A nanobody against a PCRF domain-containing protein from Chloroflexota

The surface that the nanobody covers on this PCRF domain-containing protein from Chloroflexota is largely helical. Leucine and isoleucine side chains lie among polar and charged ones, and an acidic tail runs along one edge. The structures are computed, and each outcome is a change in binding that has been predicted rather than measured.

The target, which may be one domain of the full protein: MSDLPDDLKRDIDLYQQLVQTYEALDAEIDDLLASYGGAVDQMNGSDKAKYRALFRRRDEALNEMRVMELDLIDSEDNP

The starting nanobody: QVQLQESGGGLVQAGGSLRLSCAASGSISSKYILTWYRQAPGKQREWVATMVRGRDVDYASSVEGRFTLSRDNAKNTVYLQMNSLKPEDTAVYYCNLMQLGERYWGQGTQVTVSS

The two are predicted to dock like this:
């Protein structure tokens, strides 16, 4: 139970879920890279497509994180 | 230019308490997000608690009611009071500070809860 305004609690929870999504994508990228010793150009076509899709999804999550961070930081200062 | 240092970890029996500290050196903005995460061996890093602008706090459901964030404005320090500790709370605990688009990490402090 929290004394936070409901919308702020929801925003903090959503932000942390997005952080978790970003980190899971980042870990999948690292696993895929490790399978090829870091050499993206040596990936087969299926894995290269997967790598690029993961990379795009991770970048999208990072951009969303930055937007939410600004909203949380810039929200009204008065409780 | 901001450095974070966690402290206060240790070995404690289940049901016990610990207080972790995240001390910041350098200039801290009034607009920041401070988060405690934890990571057990072989597991993904897990969100524990977040404080926004030094006052608005939310907790992961697994720790709500047992853990409390608080701040000492005079010392640039945020505390995580951990009560009713369980073996499942065993992990390295990290603080993270985000301000002005930059993120800073501490090196972590080990918490071990024995049965």
């Amino acid at each position: 139970m929290s004394d936070l305004p409901d919308d702020l609690k929801r925003d903090i929870d959503l932000y942390q879920q997005l952080v978790q999504t970003y980190e899971a994508l980042d870990a999948e990228i690292d696993d895929l890279l490790a399978s090829y010793g870091g050499a993206v150009d040596q990936m087969n076509g299926s894995d290269k497509a997967k790598y690029r899709a993961l990379f795009r999804r991770r970048d999208e999550a990072l951009n969303e994180m930055r937007v939410m961070e600004l909203d949380l930081i810039d929200s009204e200062d008065n409780p | 230019q901001v450095q974070l240092q966690e402290s206060g970890g240790g070995l404690v029996q289940a049901g016990g308490s610990l207080r972790l500290s995240c001390a910041a050196s350098g200039s801290i903005s009034s607009k920041y997000i401070l988060t405690w995460y934890r990571q057990a061996p072989g597991k993904q890093r897990e969100w524990v608690a977040t404080m926004v602008r030094g006052r608005d706090v939310d907790y992961a459901s697994s720790v709500e009611g047992r853990f409390t964030l608080s701040r000492d404005n005079a010392k640039n320090t945020v505390y995580l009071q951990m009560n009713s500790l369980k073996p499942e709370d065993t992990a390295v605990y990290y603080c993270n500070l985000m301000q002005l688009g930059e993120r800073y990490w501490g090196q972590g402090t080990q918490v071990t809860v024995s049965s």

Residues are numbered sequentially along each chain, not by an antibody scheme. Each variant is made from, and compared with, the parent sequence, meaning the best design so far. All swaps are in the binder.

The first variant pairs V57I with D58Y in CDR2. Val57 only grazes the target's Ser2 and Leu4, while Asp58 rests against its Lys9 and Ile12, close to the like charge of its Asp13. The pair underperforms in silico. No dependable bound arrangement emerges, so the cause is unclear, but removing an apparent charge repulsion is not enough here.

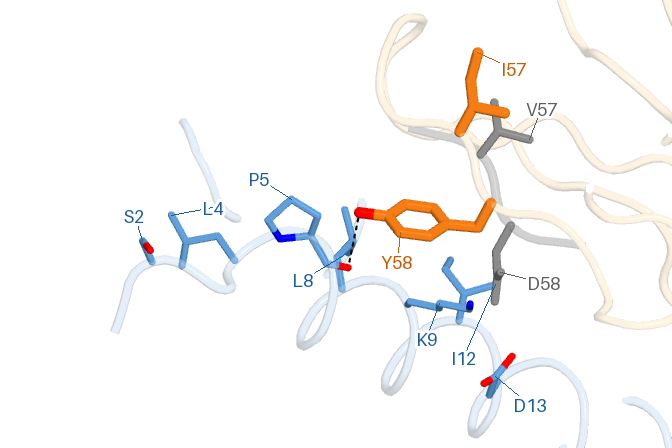
D58Y and V57I beside target Leu4, Lys9, Ile12 and Asp13, with old side chains gray, new ones orange and target residues blue. In every panel, a dashed line is a polar contact in that particular model; only those that persist from model to model count as bonds in the text.

The swaps I33F and R53M alter both CDR1 and CDR2. Ile33 nestles against target Glu69, Leu72 and Ile73, and Arg53 touches and hydrogen-bonds to target Ser75. This variant comes out behind in the prediction, and its placement is uncertain. A rigid ring may fit poorly where isoleucine sat, and methionine lacks arginine's hydrogen-bond donors.

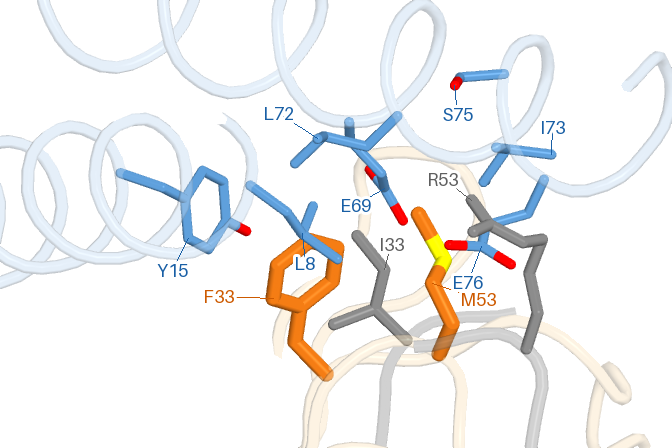
R53M and I33F with target Glu69, Leu72, Ile73 and Ser75.

A broader variant combines I33S, V52F, R53I and R55Q. Besides the contacts of Ile33 and Arg53, it involves Val52, which leans on target Ile12, and Arg55, which forms a salt bridge with target Asp77. By the model, it is less likely to bind. Its contacts cannot be trusted, though less nonpolar surface at position 33 and less positive charge near the acidic tail could both contribute.

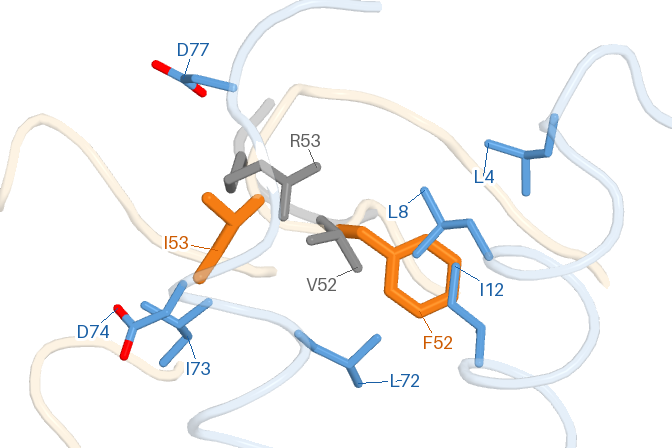
R53I and V52F, laid onto the parent's pose, near target Leu8, Ile12, Leu72 and Ile73.

R53Q and R103A replace two arginines. Arg53 bonds to target Ser75, while Arg103, in CDR3, pairs with target Glu69 and lies near the positive charge of target Arg66. The modelled interaction gets weaker, with no well-defined complex. Both replacements are shorter and may fail to reach the target.

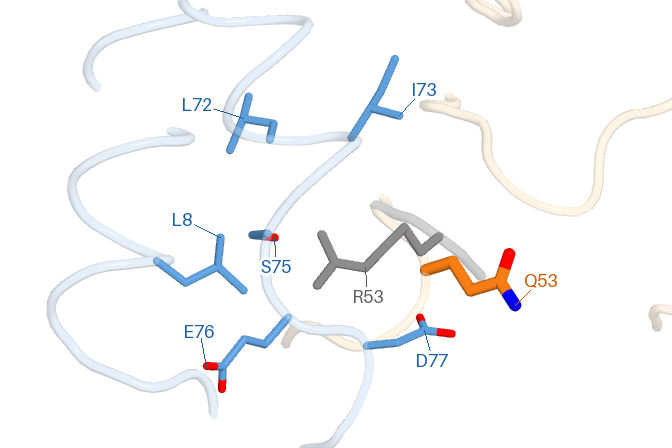
R53Q, superimposed on the parent's pose, with target Ser75, Glu76 and Asp77.

In the variant with R53W and V57A, the contacts at stake are the bond from Arg53 to target Ser75 and the light touch of Val57 on target Ser2 and Leu4. It underperforms in silico and cannot be positioned reliably. Tryptophan may be a poor substitute for a flexible cation beside an acidic tail, although its effect cannot be separated from that of the alanine.

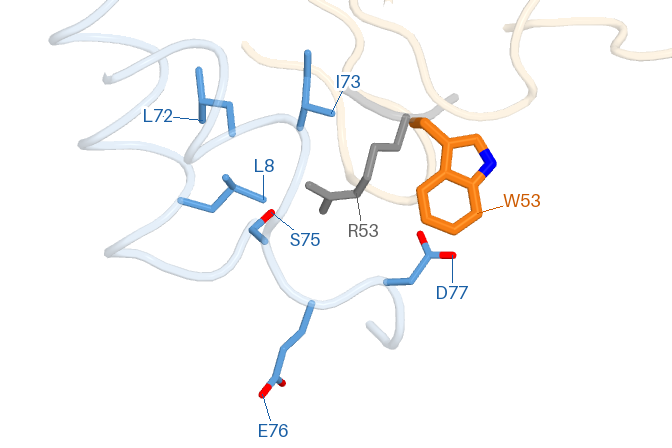
R53W, placed on the parent's pose, with target Leu72, Ile73 and Ser75.

R53Q is next paired with M98H. Arg53 again starts from its bond to target Ser75, and Met98, in CDR3, lies against target Glu69 and Ile73. The prediction puts this variant behind and leaves its geometry unsettled. The more polar histidine may pack less well than methionine, or the missing arginine may account for the decline.

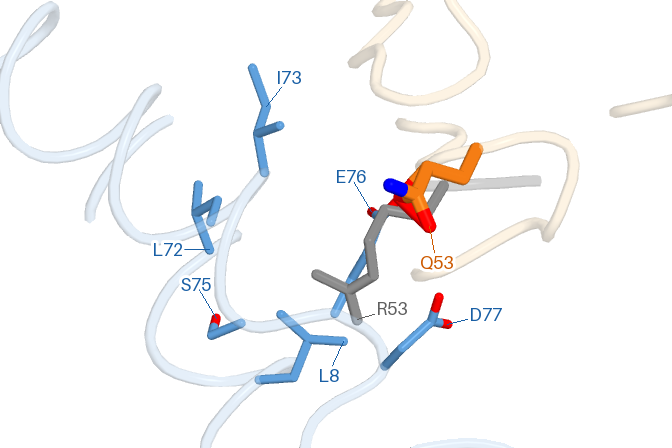
R53Q near target Leu72, Ile73, Ser75 and Asp77.

K31Y and T35S both fall in CDR1. Lys31 touches target Ile73 and makes a salt bridge with target Asp74, while Thr35 hydrogen-bonds to target Gln16. Binding is less likely, by the model. Tyrosine cannot keep the ion pair, but without a credible bound structure the reason stays open. The starting design remains the parent sequence.

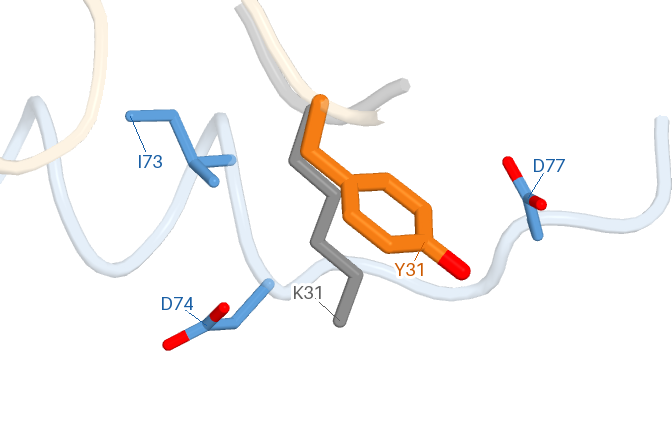
K31Y, overlaid on the parent's pose, with target Ile73, Asp74 and Asp77.

D56L is a single swap in CDR2, where Asp56 sits against target Leu4 and Leu8. It outperforms the parent sequence in silico and is carried forward. Leu56 retains only the contact with target Leu8, so the gain probably reflects the character of the side chain. A carboxylate is costly to strip of water beside leucines, whereas another leucine is readily buried there. Removing a negative charge near the acidic tail may also help.

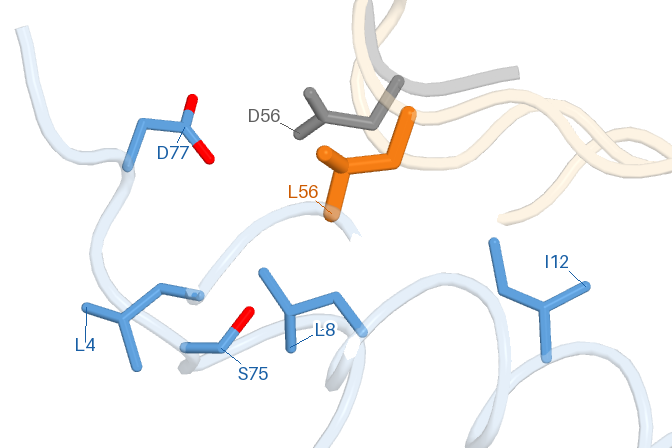
D56L with target Leu4, Leu8 and Ile12.

R103Y is also made alone. In the new parent sequence, Arg103 hydrogen-bonds to target Tyr15 and still pairs with target Glu69, close to target Arg66. The modelled interaction gets much weaker, and no convincing complex forms. A reasonable inference is that tyrosine gives up the ion pair while its rigid ring finds no compensating fit.

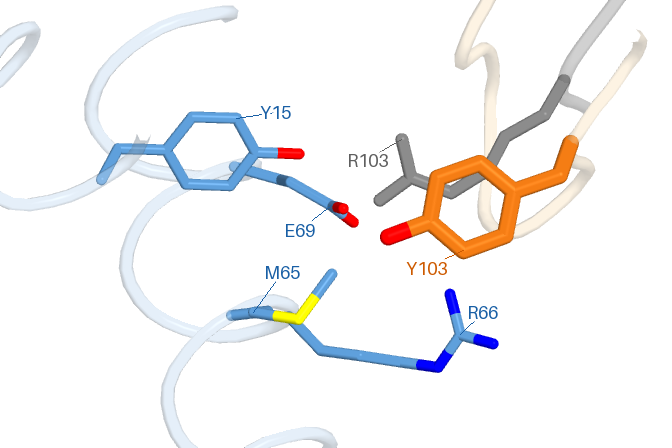
R103Y among target Tyr15, Met65, Arg66 and Glu69.

Another variant brings together K31V, I33A, T50W and R53Y. Lys31 and Ile33 both touch target Ile73, the lysine also pairing with target Asp74, and Thr50 meets target Ile12 and bonds to target Gln16. Arg53 now bonds to the target backbone at Leu72 and Ser75 and forms a salt bridge with target Asp77. The combination comes out behind in the prediction. Its contacts are unresolved, and lost polar bonds, a gap at position 33 or crowding at position 50 are all possible causes.

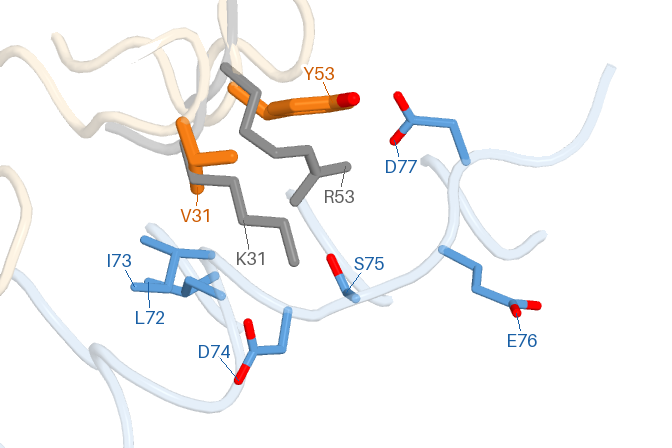
R53Y and K31V, laid onto the parent's pose, with target Leu72, Ile73, Asp74 and Asp77.

R53S with R103F exchanges the arginine that bonds along the target's tail and the one that engages target Tyr15 and Glu69. This variant is far less likely to bind, by the model, and has no reliable placement. Serine is probably too short to make the same bonds, and the large decline echoes that seen with tyrosine at position 103.

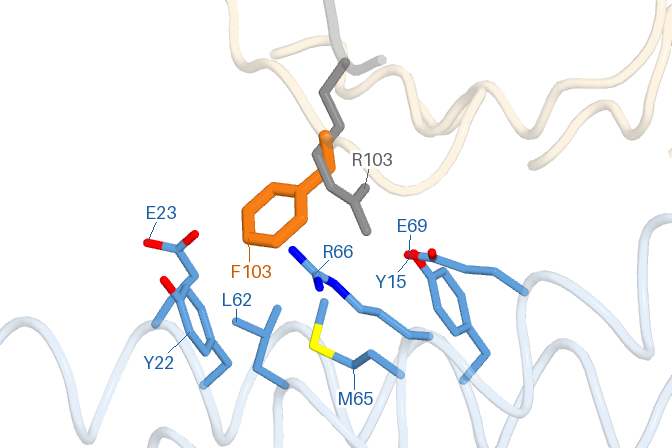
R103F with target Tyr15, Tyr22, Met65, Arg66 and Glu69.

D58N and M98F act on separate parts of the surface. Asp58 lies on target Lys9 and Ile12, near target Asp13, and Met98 on target Glu69 and Ile73. The modelled interaction gets stronger, and both swaps enter the parent sequence. Asn58 preserves the packing, removes the like-charge pairing and adds a hydrogen bond to the backbone of target Lys9. Phe98 offers a broader nonpolar face to the same partners that methionine had. Either or both could supply the gain.

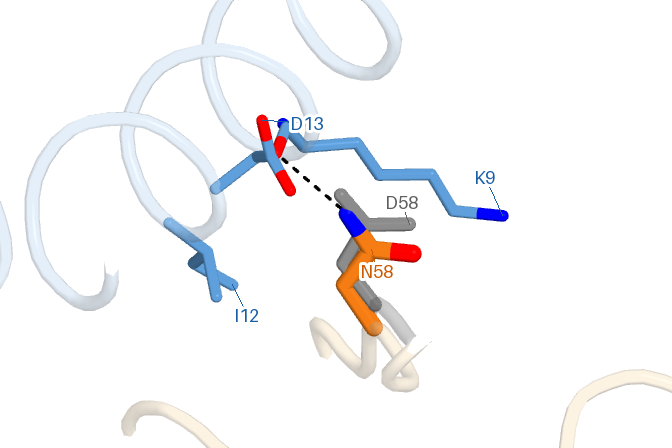
D58N beside target Lys9, Ile12 and Asp13.

R55M changes a CDR2 arginine that by now has no persistent partner on the target. The variant comes out about level in the prediction and is not kept. Met55 just brushes target Pro79. Elsewhere, binder Tyr37 gains contact with target Val19, while binder Arg53 loses a bond to target Ser75 and binder Phe98 leaves target Ile73. These changes may cancel, and position 55 seems to contribute little here.

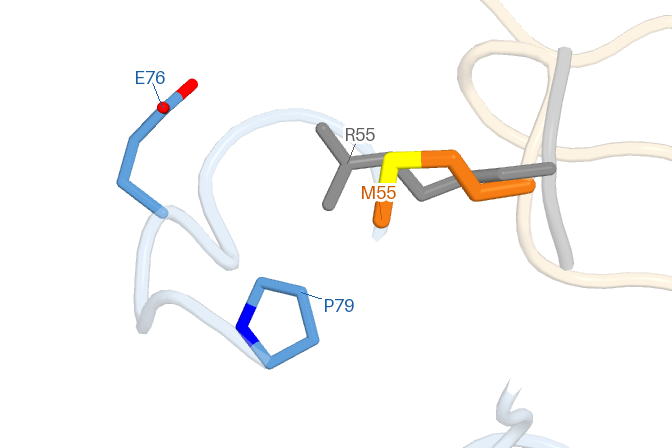
R55M with target Glu76 and Pro79.

Y32R and V52T replace a CDR1 tyrosine that skims target Ile73 and the valine that rests on target Ile12. In silico, the pair underperforms by a wide margin, leaving the bound arrangement in doubt. Threonine resembles valine in shape but may put a hydroxyl against nonpolar surface, and arginine at position 32 might disturb its own loop.

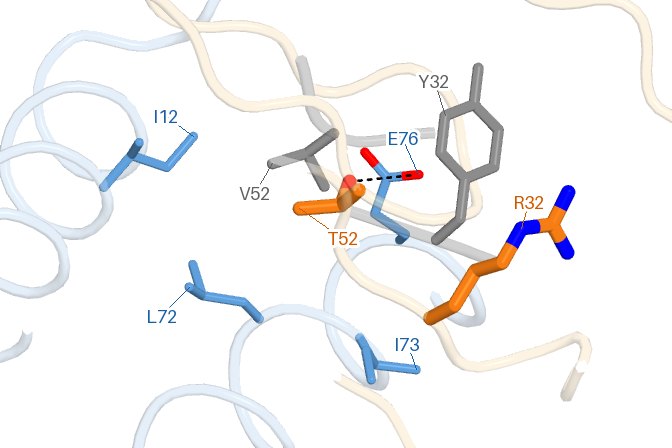
V52T and Y32R with target Ile12, Leu72 and Ile73.

R55K, N58D, L100Q and R103M arrive together. Arg55 and Leu100 have no lasting target contacts, Asn58 bonds to target Lys9 and touches target Ile12, and Arg103 pairs with target Glu69. The variant comes out ahead in the prediction and becomes the parent sequence. The nanobody shifts on the surface. Met103 settles against target Val19, Tyr22 and Met65, the backbone of Gln100 bonds to target Glu69, Lys55 touches target Glu76, and the restored Asp58 lies on target Leu4 and Ile12.

With the shift, binder Tyr37 reaches target Val19 and the backbone of target Gln16, binder Thr35 loses its bond to that glutamine, and binder Ile33 trades target Leu72 and Ile73 for target Tyr15. The salt bridge at position 103 is evidently dispensable in this setting. Flexible methionine may find a nonpolar fit unavailable to alanine or a rigid ring, though no variant isolates its contribution.

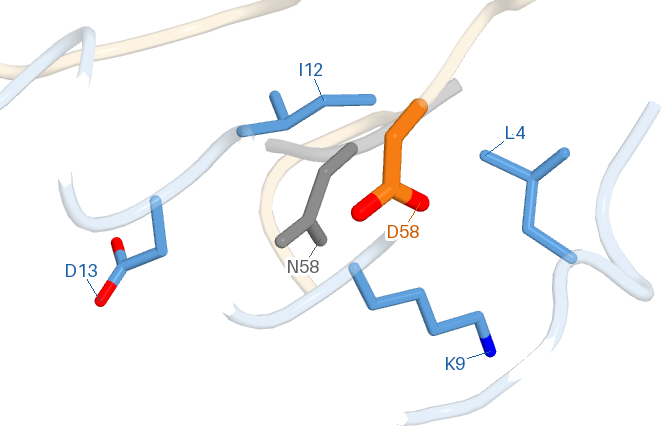
N58D with target Leu4, Lys9, Ile12 and Asp13.

Y32I and Y59W replace two peripheral tyrosines, which make only glancing contact with target Ile73 and Met1, respectively. By the model, this variant is more likely to bind, and both swaps are kept. Neither new side chain holds a contact with the target. Binder Ile33 regains target Leu72 and Ile73, and binder Val52 regains target Ile12. Meanwhile the binder's Tyr37, Arg53 and Lys55 lose, in turn, packing against target Gln16, the salt bridge to target Asp77 and contact with target Glu76. The contacts do not clearly explain the gain, which may come indirectly from loop shape.

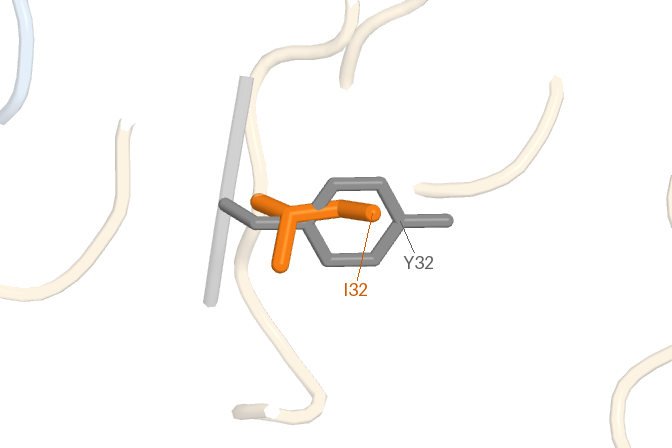
Y32I, with no target residue close enough to be drawn.

This variant is the best overall, far ahead of the starting design in the prediction and with a confidently modelled interface. It carries Y32I, R55K, D56L, Y59W, M98F, L100Q and R103M.

Its sequence: QVQLQESGGGLVQAGGSLRLSCAASGSISSKIILTWYRQAPGKQREWVATMVRGKLVDWASSVEGRFTLSRDNAKNTVYLQMNSLKPEDTAVYYCNLFQQGEMYWGQGTQVTVSS

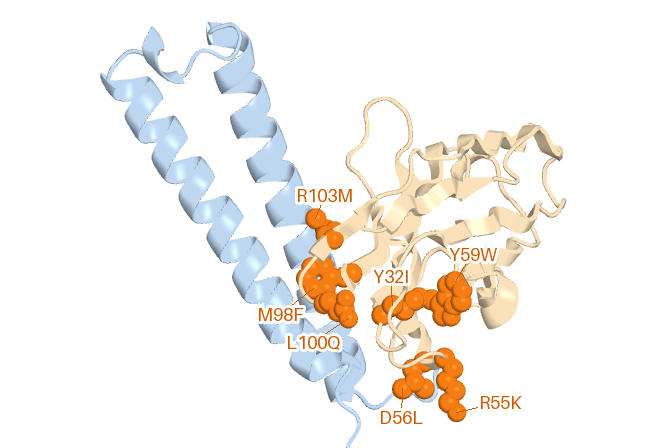
The whole final complex, with the target pale blue, the binder pale orange and side chains that differ from the start as orange spheres.

The predictions favor a binder that lays nonpolar side chains along this target's helices. In CDR3, an aromatic Phe98 spans target Tyr15, Leu62, Met65, Arg66 and Glu69, and a flexible Met103 covers target Val19, Tyr22 and Met65. In CDR1, aliphatic Ile33 meets target Leu72 and Ile73, while Thr50, Val52, Leu56 and Asp58 of CDR2 cover the patch formed by target Leu4, Leu8 and Ile12. Position 58 accommodates aspartate or asparagine. The framework aromatics Tyr37, Trp47 and Trp105 extend the contact from target Gln16 to Glu23.

Polar bonds complete the modelled interface. The binder's backbone at positions 100 and 101 bonds to target Glu69, its Glu102 pairs with target Arg66, and its Arg53 bonds to the target backbone at Asp71, Leu72 and Asp74. The predictions favor keeping that arginine, since every variant without it falls behind, although it is never swapped alone. They disfavor a carboxylate at position 56 and tyrosine at 103. Less certainly, because other swaps accompany them, they also argue against phenylalanine at 103, a polar or bulky residue at 52, and a much smaller or larger one at 33.